Fitting a nanobody to iron-regulated protein A

How can a small protein grip a surface where oily and charged side chains lie side by side? Covering hydrocarbon releases water favorably, but covering a charge is costly unless a partner awaits it. That is the problem posed by a largely helical site on iron-regulated protein A from Vibrio.

Target sequence: MSNLKENLVAMQALYLADGSGLDFILRDKGQEALADDIAQQFEDTLETWPQESSLFDMLQTKAGYRTALAQFNKLEQLKYLIGEEAAIKLGVVIGFNATDGD

Starting nanobody sequence: DVQLVESGGGLVQPGGSLRLSCAASESISNIILIAWYRQGPGEQRELVAVIFSFGYKEYADSVKGRFTISRDNAKNMVYLLMSNLRPEDTAVYYCNRGPDEPWGQGTQVTVSS

Backbone model:
């Protein structure tokens, strides 16, 4: 879990890029509501990041399983906002992969 | 509403192979993760492998390099290909998609000479 969090923090930093990242580009295109939604989704996902560092340990209990599912649902929403909505508004393809899928 | 049914277990000699199947009653494309667990005699149920809808996979250290999890969304199936089986792999194997889902009957794998 901690490596995924570090990747997400890095993506948040790239999104903001001290006012020169995707956040700025979206606002410059008049997409302020979407830019706010993406910023909020990054913050919400990071605020709820599990304290456990092991996905395997989390999935061994019902409570840990719920936490893992809830967290990955938030990542899916972030992927949607960037990879679908922002990409459409900018007319580009944006890749987002915090999870290093196969 | 989605039901998962395990199959494909059996008796196999050490070094052998089996492929377990997890059949879903509905589309699995929207299921965030599906995991295989196993429970050996007198042991607690343990996670073996997990596959996510976006393709990420993880394995228990004890099975890395020997087991492969995969999904076939067109057939609504998740598979666990088990190779180079050992006696300690003897267990009832279960697939599961969430913490509130009841465990199925499972499928028995017995590795014995």
């Amino acid at each position: 879990m901690s490596n995924l969090k570090e990747n997400l923090v890095a993506m948040q930093a790239l999104y903001l890029a001290d006012g020169s990242g995707l956040d700025f580009i979206l606002r410059d295109k008049g997409q302020e509501a979407l830019a706010d939604d993406i910023a909020q989704q990054f913050e919400d996902t990071l605020e709820t990041w599990p304290q456990e560092s092991s996905l395997f340990d989390m999935l061994q209990t019902k409570a840990g399983y719920r936490t893992a599912l809830a967290q990955f649902n938030k990542l899916e929403q972030l992927k949607y906002l960037i990879g679908e909505e922002a990409a459409i508004k900018l007319g580009v393809v944006i890749g987002f992969n915090a999870t290093d899928g196969d | 509403d989605v039901q998962l049914v395990e199959s494909g277990g059996g008796l196999v000699q050490p070094g052998g192979s089996l492929r377990l199947s997890c059949a879903a009653s509905e589309s699995i494309s929207n299921i965030i993760l599906i995991a295989w667990y196993r429970q050996g005699p007198g042991e607690q149920r343990e996670l073996v492998a997990v596959i996510f809808s976006f393709g990420y996979k993880e394995y228990a250290d004890s099975v890395k390099g020997r087991f492969t999890i995969s999904r076939d969304n067109a057939k609504n199936m998740v598979y666990l290909l088990m190779s180079n089986l050992r006696p300690e792999d003897t267990a009832v194997y279960y697939c599961n998609r969430g913490p509130d889902e009841p465990w199925g009957q499972g499928t028995q794998v017995t590795v014995s000479s």

All structures and binding effects here are predicted by computer, not measured in a laboratory. Numbering runs sequentially along each chain rather than by an antibody scheme. Replacements are always in the binder, and each design is compared with the template, the best design so far.

Q: What is your verdict on phenylalanine 54 to methionine, in CDR2: help, hindrance or neither?

A: A predicted help. The ring lay against target Phe72, whereas methionine reaches target Leu75, Glu76 and Lys79, probably because it can bend along the helix. Binder Tyr56 now meets target Leu55 and Phe72, and binder Ser53 hydrogen-bonds to target Glu76. This becomes the template.

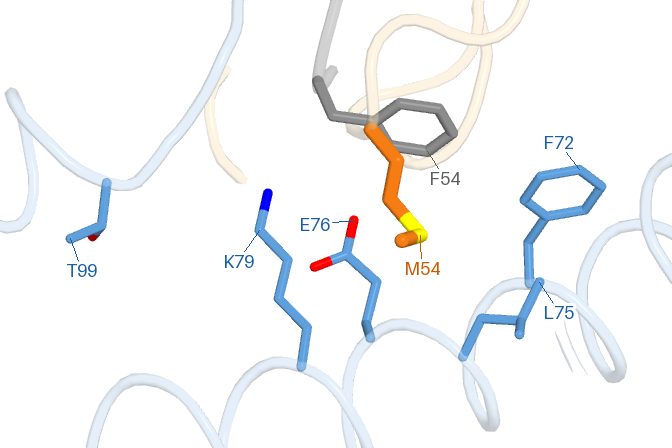
Phenylalanine 54 to methionine, with the old side chain gray, the new one orange, and target residues including Phe72, Leu75, Glu76 and Lys79 blue. In every panel, a dashed line is a polar contact in that particular model; the text counts only contacts that most of the models share.

Q: Does leucine 33 to lysine, in CDR1, strengthen binding?

A: No, predicted binding is far weaker, and we keep the template. Leucine rested against target Tyr65 and Leu69. The new complex cannot be modelled reliably, but a charge plausibly suits that oily spot poorly.

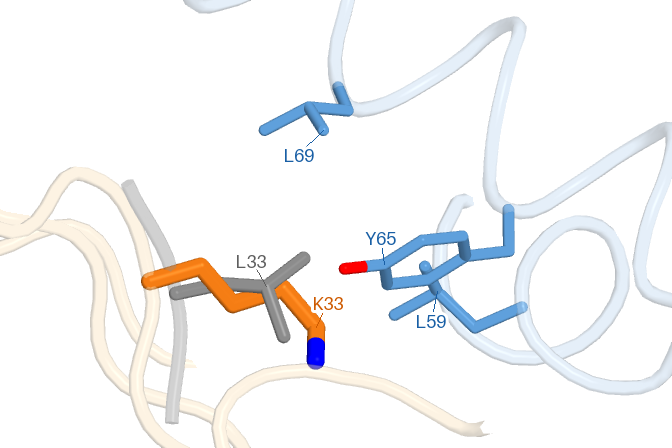
Leucine 33 to lysine, near target Leu59, Tyr65 and Leu69.

Q: True or false: aspartate 100 to asparagine, in CDR3, changes binding very little.

A: True, as computed, so the template stays. Salt bridges to target Lys62 and Arg66 give way to simple contact with Lys62. Perhaps water competes for these charges, making the bridges worth little.

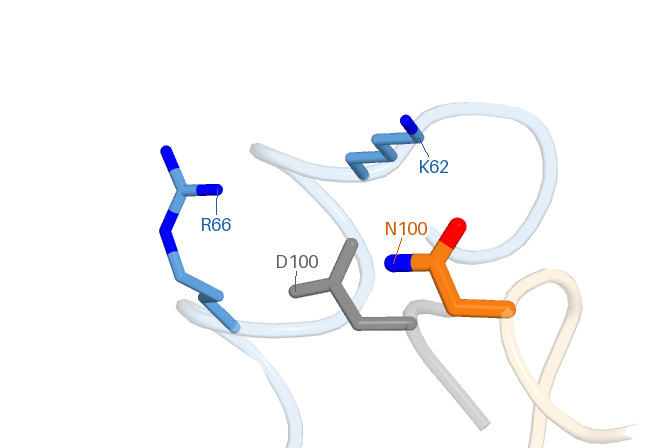
Aspartate 100 to asparagine, with target Lys62 and Arg66.

Q: Is the nanobody a worse binder after tyrosine 56 to phenylalanine, in CDR2?

A: No, it is predicted to bind about the same, and the template stands. The ring trades target Leu55 and Phe72 for Leu4. Its hydroxyl seems dispensable here.

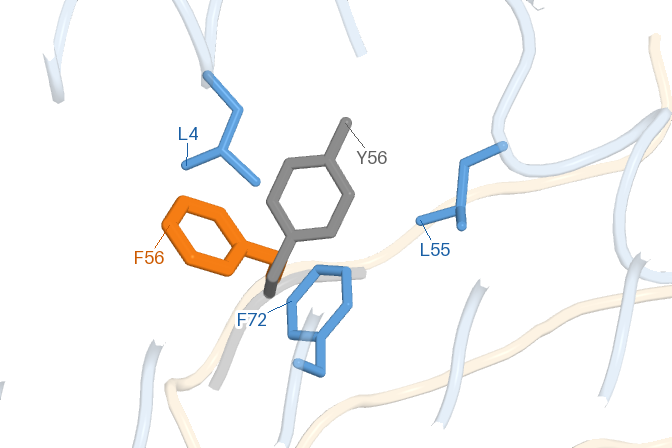
Tyrosine 56 to phenylalanine, with target Leu4, Leu55 and Phe72.

Q: How would you judge serine 53, methionine 54 and proline 99, each to asparagine?

A: A large predicted hindrance, which we discard. The replacements alter CDR2's hold around target Glu76 and CDR3's contact with target Lys62 and Tyr65. Amides may cover these surfaces poorly, but the pose is uncertain and no single replacement can be blamed.

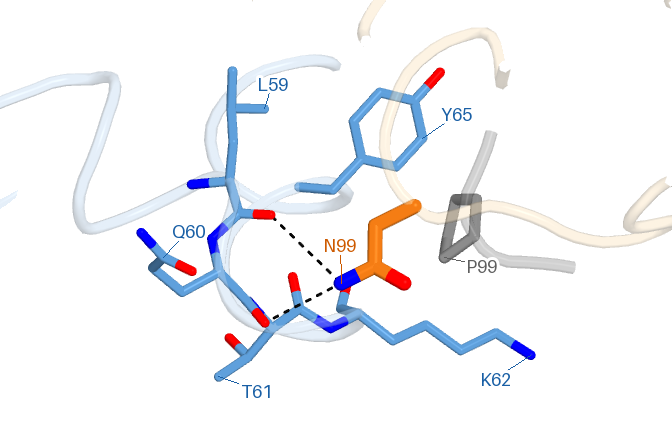
Proline 99 to asparagine, near target Thr61, Lys62 and Tyr65.

Q: Do valine 50 to arginine and phenylalanine 52 to tyrosine, both in CDR2, strengthen binding?

A: No, computed binding falls sharply, and neither is kept. Valine touched target Leu59, and phenylalanine touched target Leu55 and Phe72. No trustworthy pose emerges, though a bulky charge and an added hydroxyl could both be awkward among such hydrophobic neighbors.

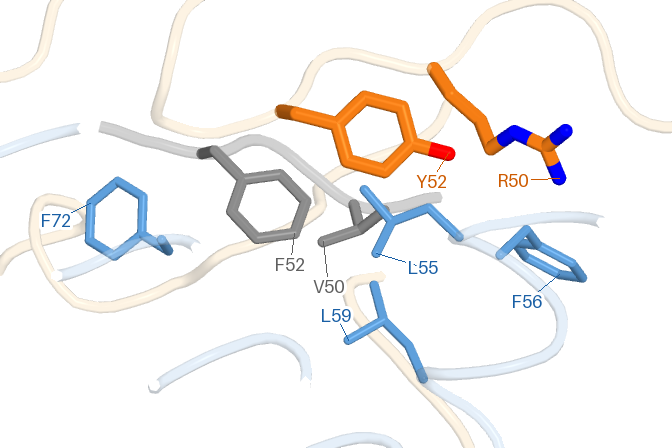
Valine 50 to arginine and phenylalanine 52 to tyrosine, with target Leu55, Phe56, Leu59 and Phe72.

Q: True or false: isoleucine 32 to serine, methionine 54 to arginine and proline 99 to glutamine together change little.

A: False; predicted binding deteriorates greatly, so the template remains. Nonpolar side chains facing target Leu69, Leu75 and Tyr65, respectively, all turn polar. That may explain it, though the model cannot place this binder with confidence.

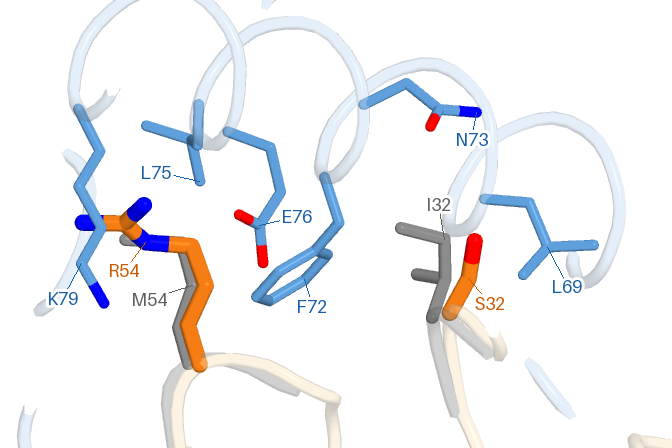
Isoleucine 32 to serine and methionine 54 to arginine, laid onto the template's pose near target Leu69, Phe72, Leu75 and Glu76.

Q: Is binding worse after glycine 98 to asparagine, in CDR3?

A: No, the prediction is about the same, and we retain glycine. Its backbone hydrogen-bonded to target Tyr65. Asparagine leans on that ring instead, while the backbone of binder Arg97 takes over the bond, apparently an even exchange.

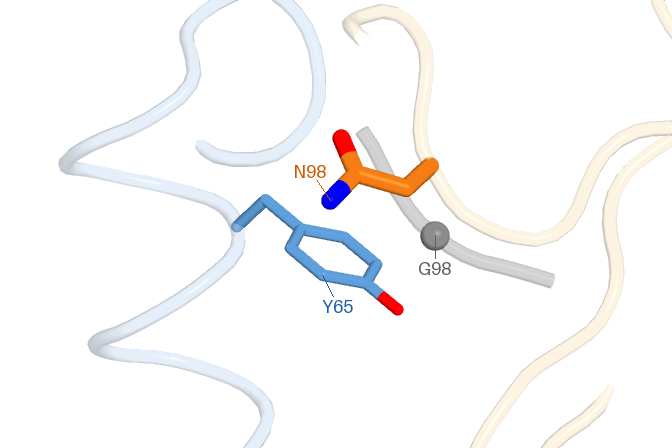
Glycine 98 to asparagine, beside target Tyr65.

Q: Help, hindrance or neither: leucine 33 to arginine, phenylalanine 52 to glutamine and serine 53 to tyrosine?

A: A severe hindrance in the prediction, and none carries forward. The old residues covered target Tyr65, Leu69, Leu55 and Phe72 and hydrogen-bonded to target Glu76. The new contacts are uncertain, but losing two hydrophobic side chains is a likely cause.

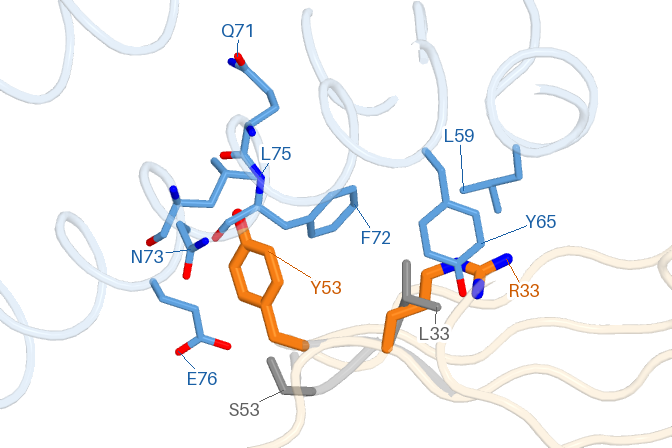
Leucine 33 to arginine and serine 53 to tyrosine, laid onto the template's pose near target Tyr65, Phe72 and Glu76.

Q: Does leucine 33 to histidine strengthen binding?

A: No, modelled binding gets weaker, so leucine stays. Histidine keeps target Tyr65 but loses Leu69. Together with lysine's result, this suggests that the position wants hydrocarbon.

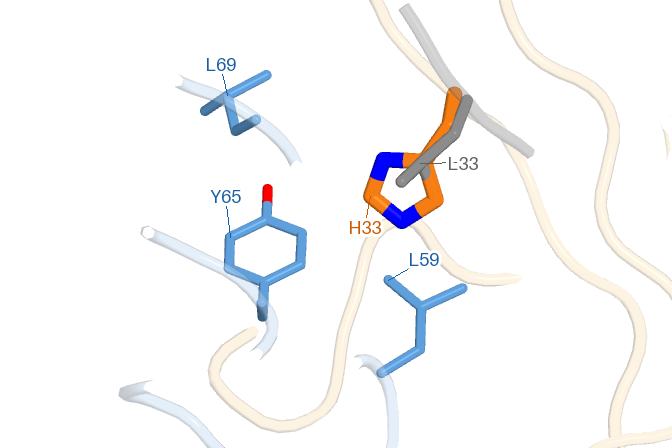
Leucine 33 to histidine, with target Leu59, Tyr65 and Leu69.

Q: True or false: methionine 54 to phenylalanine, tyrosine 56 to leucine and proline 99 to leucine together change little.

A: False; computed binding deteriorates, and the template holds. The old residues touched target Leu75, Phe72 and Tyr65, among others, and the new pose is unreliable. All the replacements are hydrophobic, so oiliness alone seems insufficient.

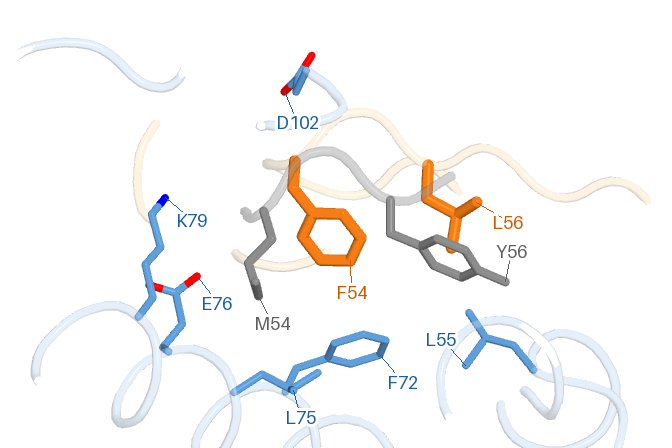
Methionine 54 to phenylalanine and tyrosine 56 to leucine, with target Leu55, Phe72, Leu75 and Lys79.

Q: Is binding worse after isoleucine 32 to glutamate, valine 50 to glycine and arginine 97 to histidine?

A: Yes, it is predicted to be worse, and we set these aside. Glutamate keeps target Asn73 but loses Leu69, glycine gives up target Leu59, and histidine, like arginine, only grazes target Tyr65. Uncovering those leucines may be the cost.

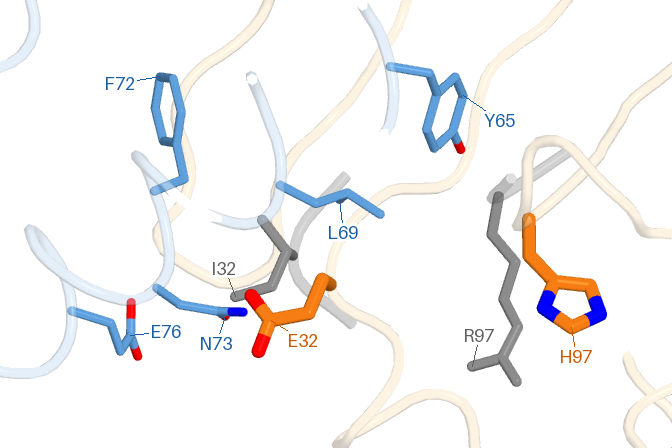
Isoleucine 32 to glutamate and arginine 97 to histidine, with target Tyr65, Leu69 and Asn73.

Q: What is your verdict on glutamate 58 to isoleucine, in CDR2?

A: A help, by the prediction. Glutamate touched target Leu55; isoleucine touches both Leu55 and Phe56, presumably covering them without the penalty of sheltering a charge. This becomes the template.

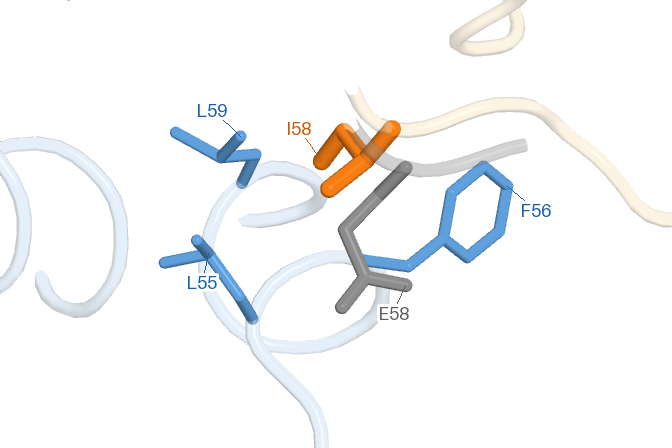
Glutamate 58 to isoleucine, with target Leu55, Phe56 and Leu59.

Q: Do methionine 54 to asparagine, tyrosine 56 to leucine and lysine 57 to isoleucine strengthen binding?

A: No, predicted binding weakens, and we drop them. In this template, methionine spans target Leu75, Glu76, Lys79, Phe96 and Thr99, whereas asparagine only hydrogen-bonds to Thr99. Leucine exchanges target Leu55 and Thr99 for Phe72, and isoleucine loses lysine's faint touch on target Asp102. The shrunken contact probably matters.

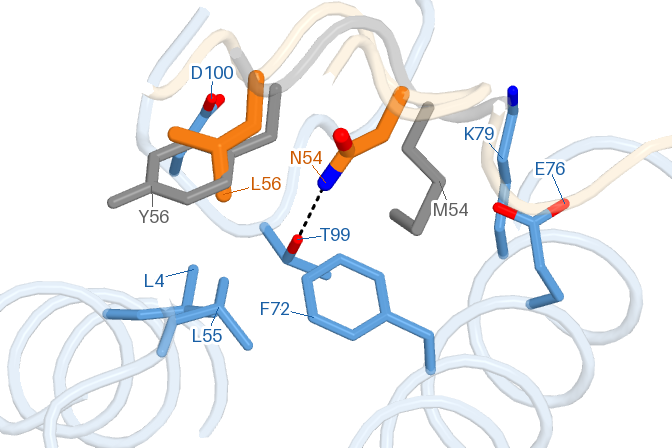
Methionine 54 to asparagine and tyrosine 56 to leucine, with target Leu55, Phe72, Lys79 and Thr99.

Q: True or false: methionine 54 to phenylalanine, alone, changes binding very little.

A: False; modelled binding deteriorates, so methionine stays. The ring retreats from methionine's broad patch to target Phe72, and binder Tyr56 loses target Leu55 and Thr99. Again, a flexible chain seems the better fit.

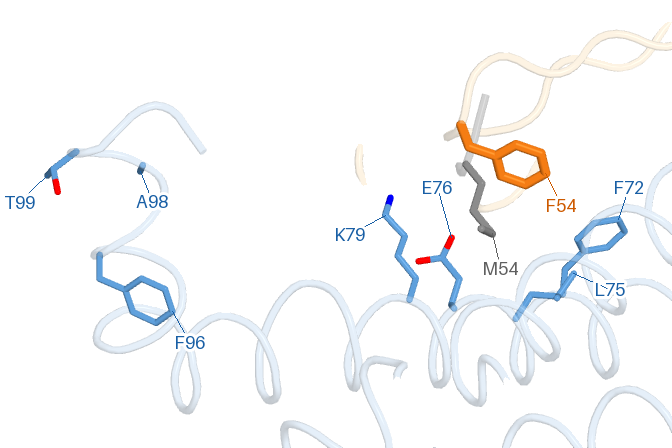
Methionine 54 to phenylalanine, with target Phe72, Leu75, Phe96 and Thr99.

Q: Is binding worse after serine 53 to arginine and proline 99 to isoleucine?

A: No, it is predicted to be better. A hydrogen bond to target Glu76 becomes a salt bridge, while isoleucine keeps target Lys62 and Tyr65 and trades Arg66 for Thr61. Several hydrogen bonds elsewhere are lost or rearranged. Either replacement could be responsible, and both enter the template.

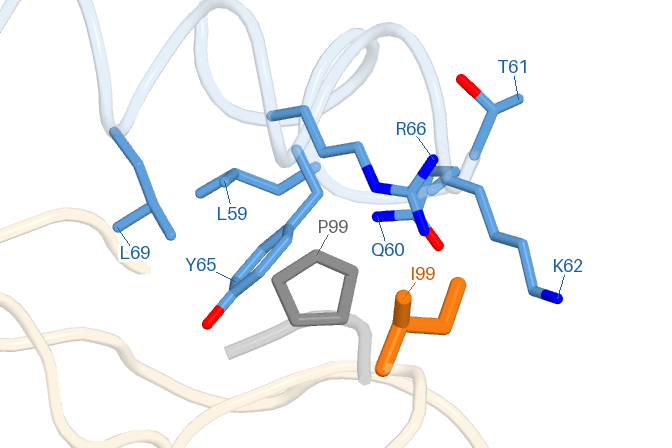
Proline 99 to isoleucine, with target Thr61, Lys62, Tyr65 and Arg66.

Q: How would you judge isoleucine 32 to glycine, isoleucine 58 to leucine and tyrosine 59 to arginine?

A: A predicted help, and all are kept. Glycine scarcely reaches target Leu69, but binder Phe52 now covers it and Ala68. Leucine preserves contact with target Leu55 and Phe56. Where tyrosine only brushed target Phe56, arginine forms a salt bridge and a backbone hydrogen bond with target Asp102. That pairing is an attractive explanation, though it is not tested alone.

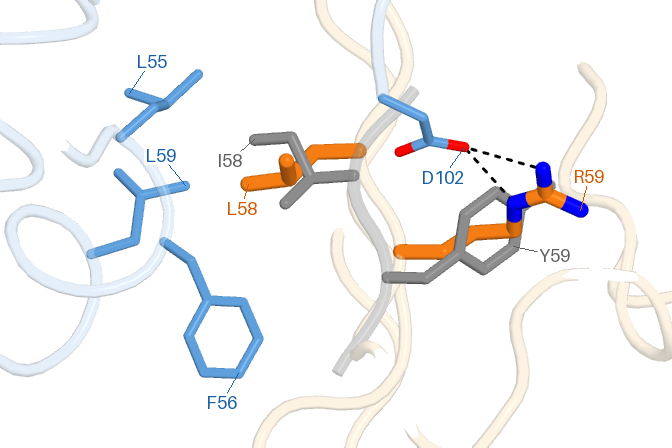
Isoleucine 58 to leucine and tyrosine 59 to arginine, with target Leu55, Phe56 and Asp102.

This last design is the best overall. It is predicted to bind far better than the starting nanobody, with moderate confidence in its interface.

Final sequence: DVQLVESGGGLVQPGGSLRLSCAASESISNIGLIAWYRQGPGEQRELVAVIFRMGYKLRADSVKGRFTISRDNAKNMVYLLMSNLRPEDTAVYYCNRGIDEPWGQGTQVTVSS

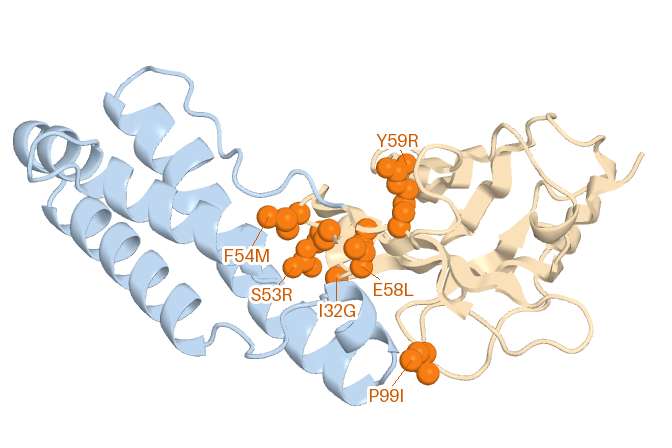
The whole final complex, with the target pale blue, the binder pale orange, and side chains that differ from the start as orange spheres.

What, then, does this target want? The predictions favor hydrophobic cover for its Leu55, Phe56, Leu59, Tyr65, Leu69 and Phe72, supplied by binder Leu33, Leu47, Val50, Phe52, an aromatic ring at 56, and leucine or isoleucine at 58. At binder position 54 they favor flexible methionine, reaching toward target Leu75 and Thr99.

They also favor binder Arg53 and Arg59 opposite target Glu76 and Asp102, and binder Ile99 against target Tyr65, although each arrives alongside other replacements. The binder's charge at 100 appears optional. They argue against polar side chains at 33, phenylalanine at 54 and, less certainly, polar replacements at 50, 52 and 54. In these models, hydrocarbon belongs on the oily patch, and a new charge belongs where an opposite one can meet it.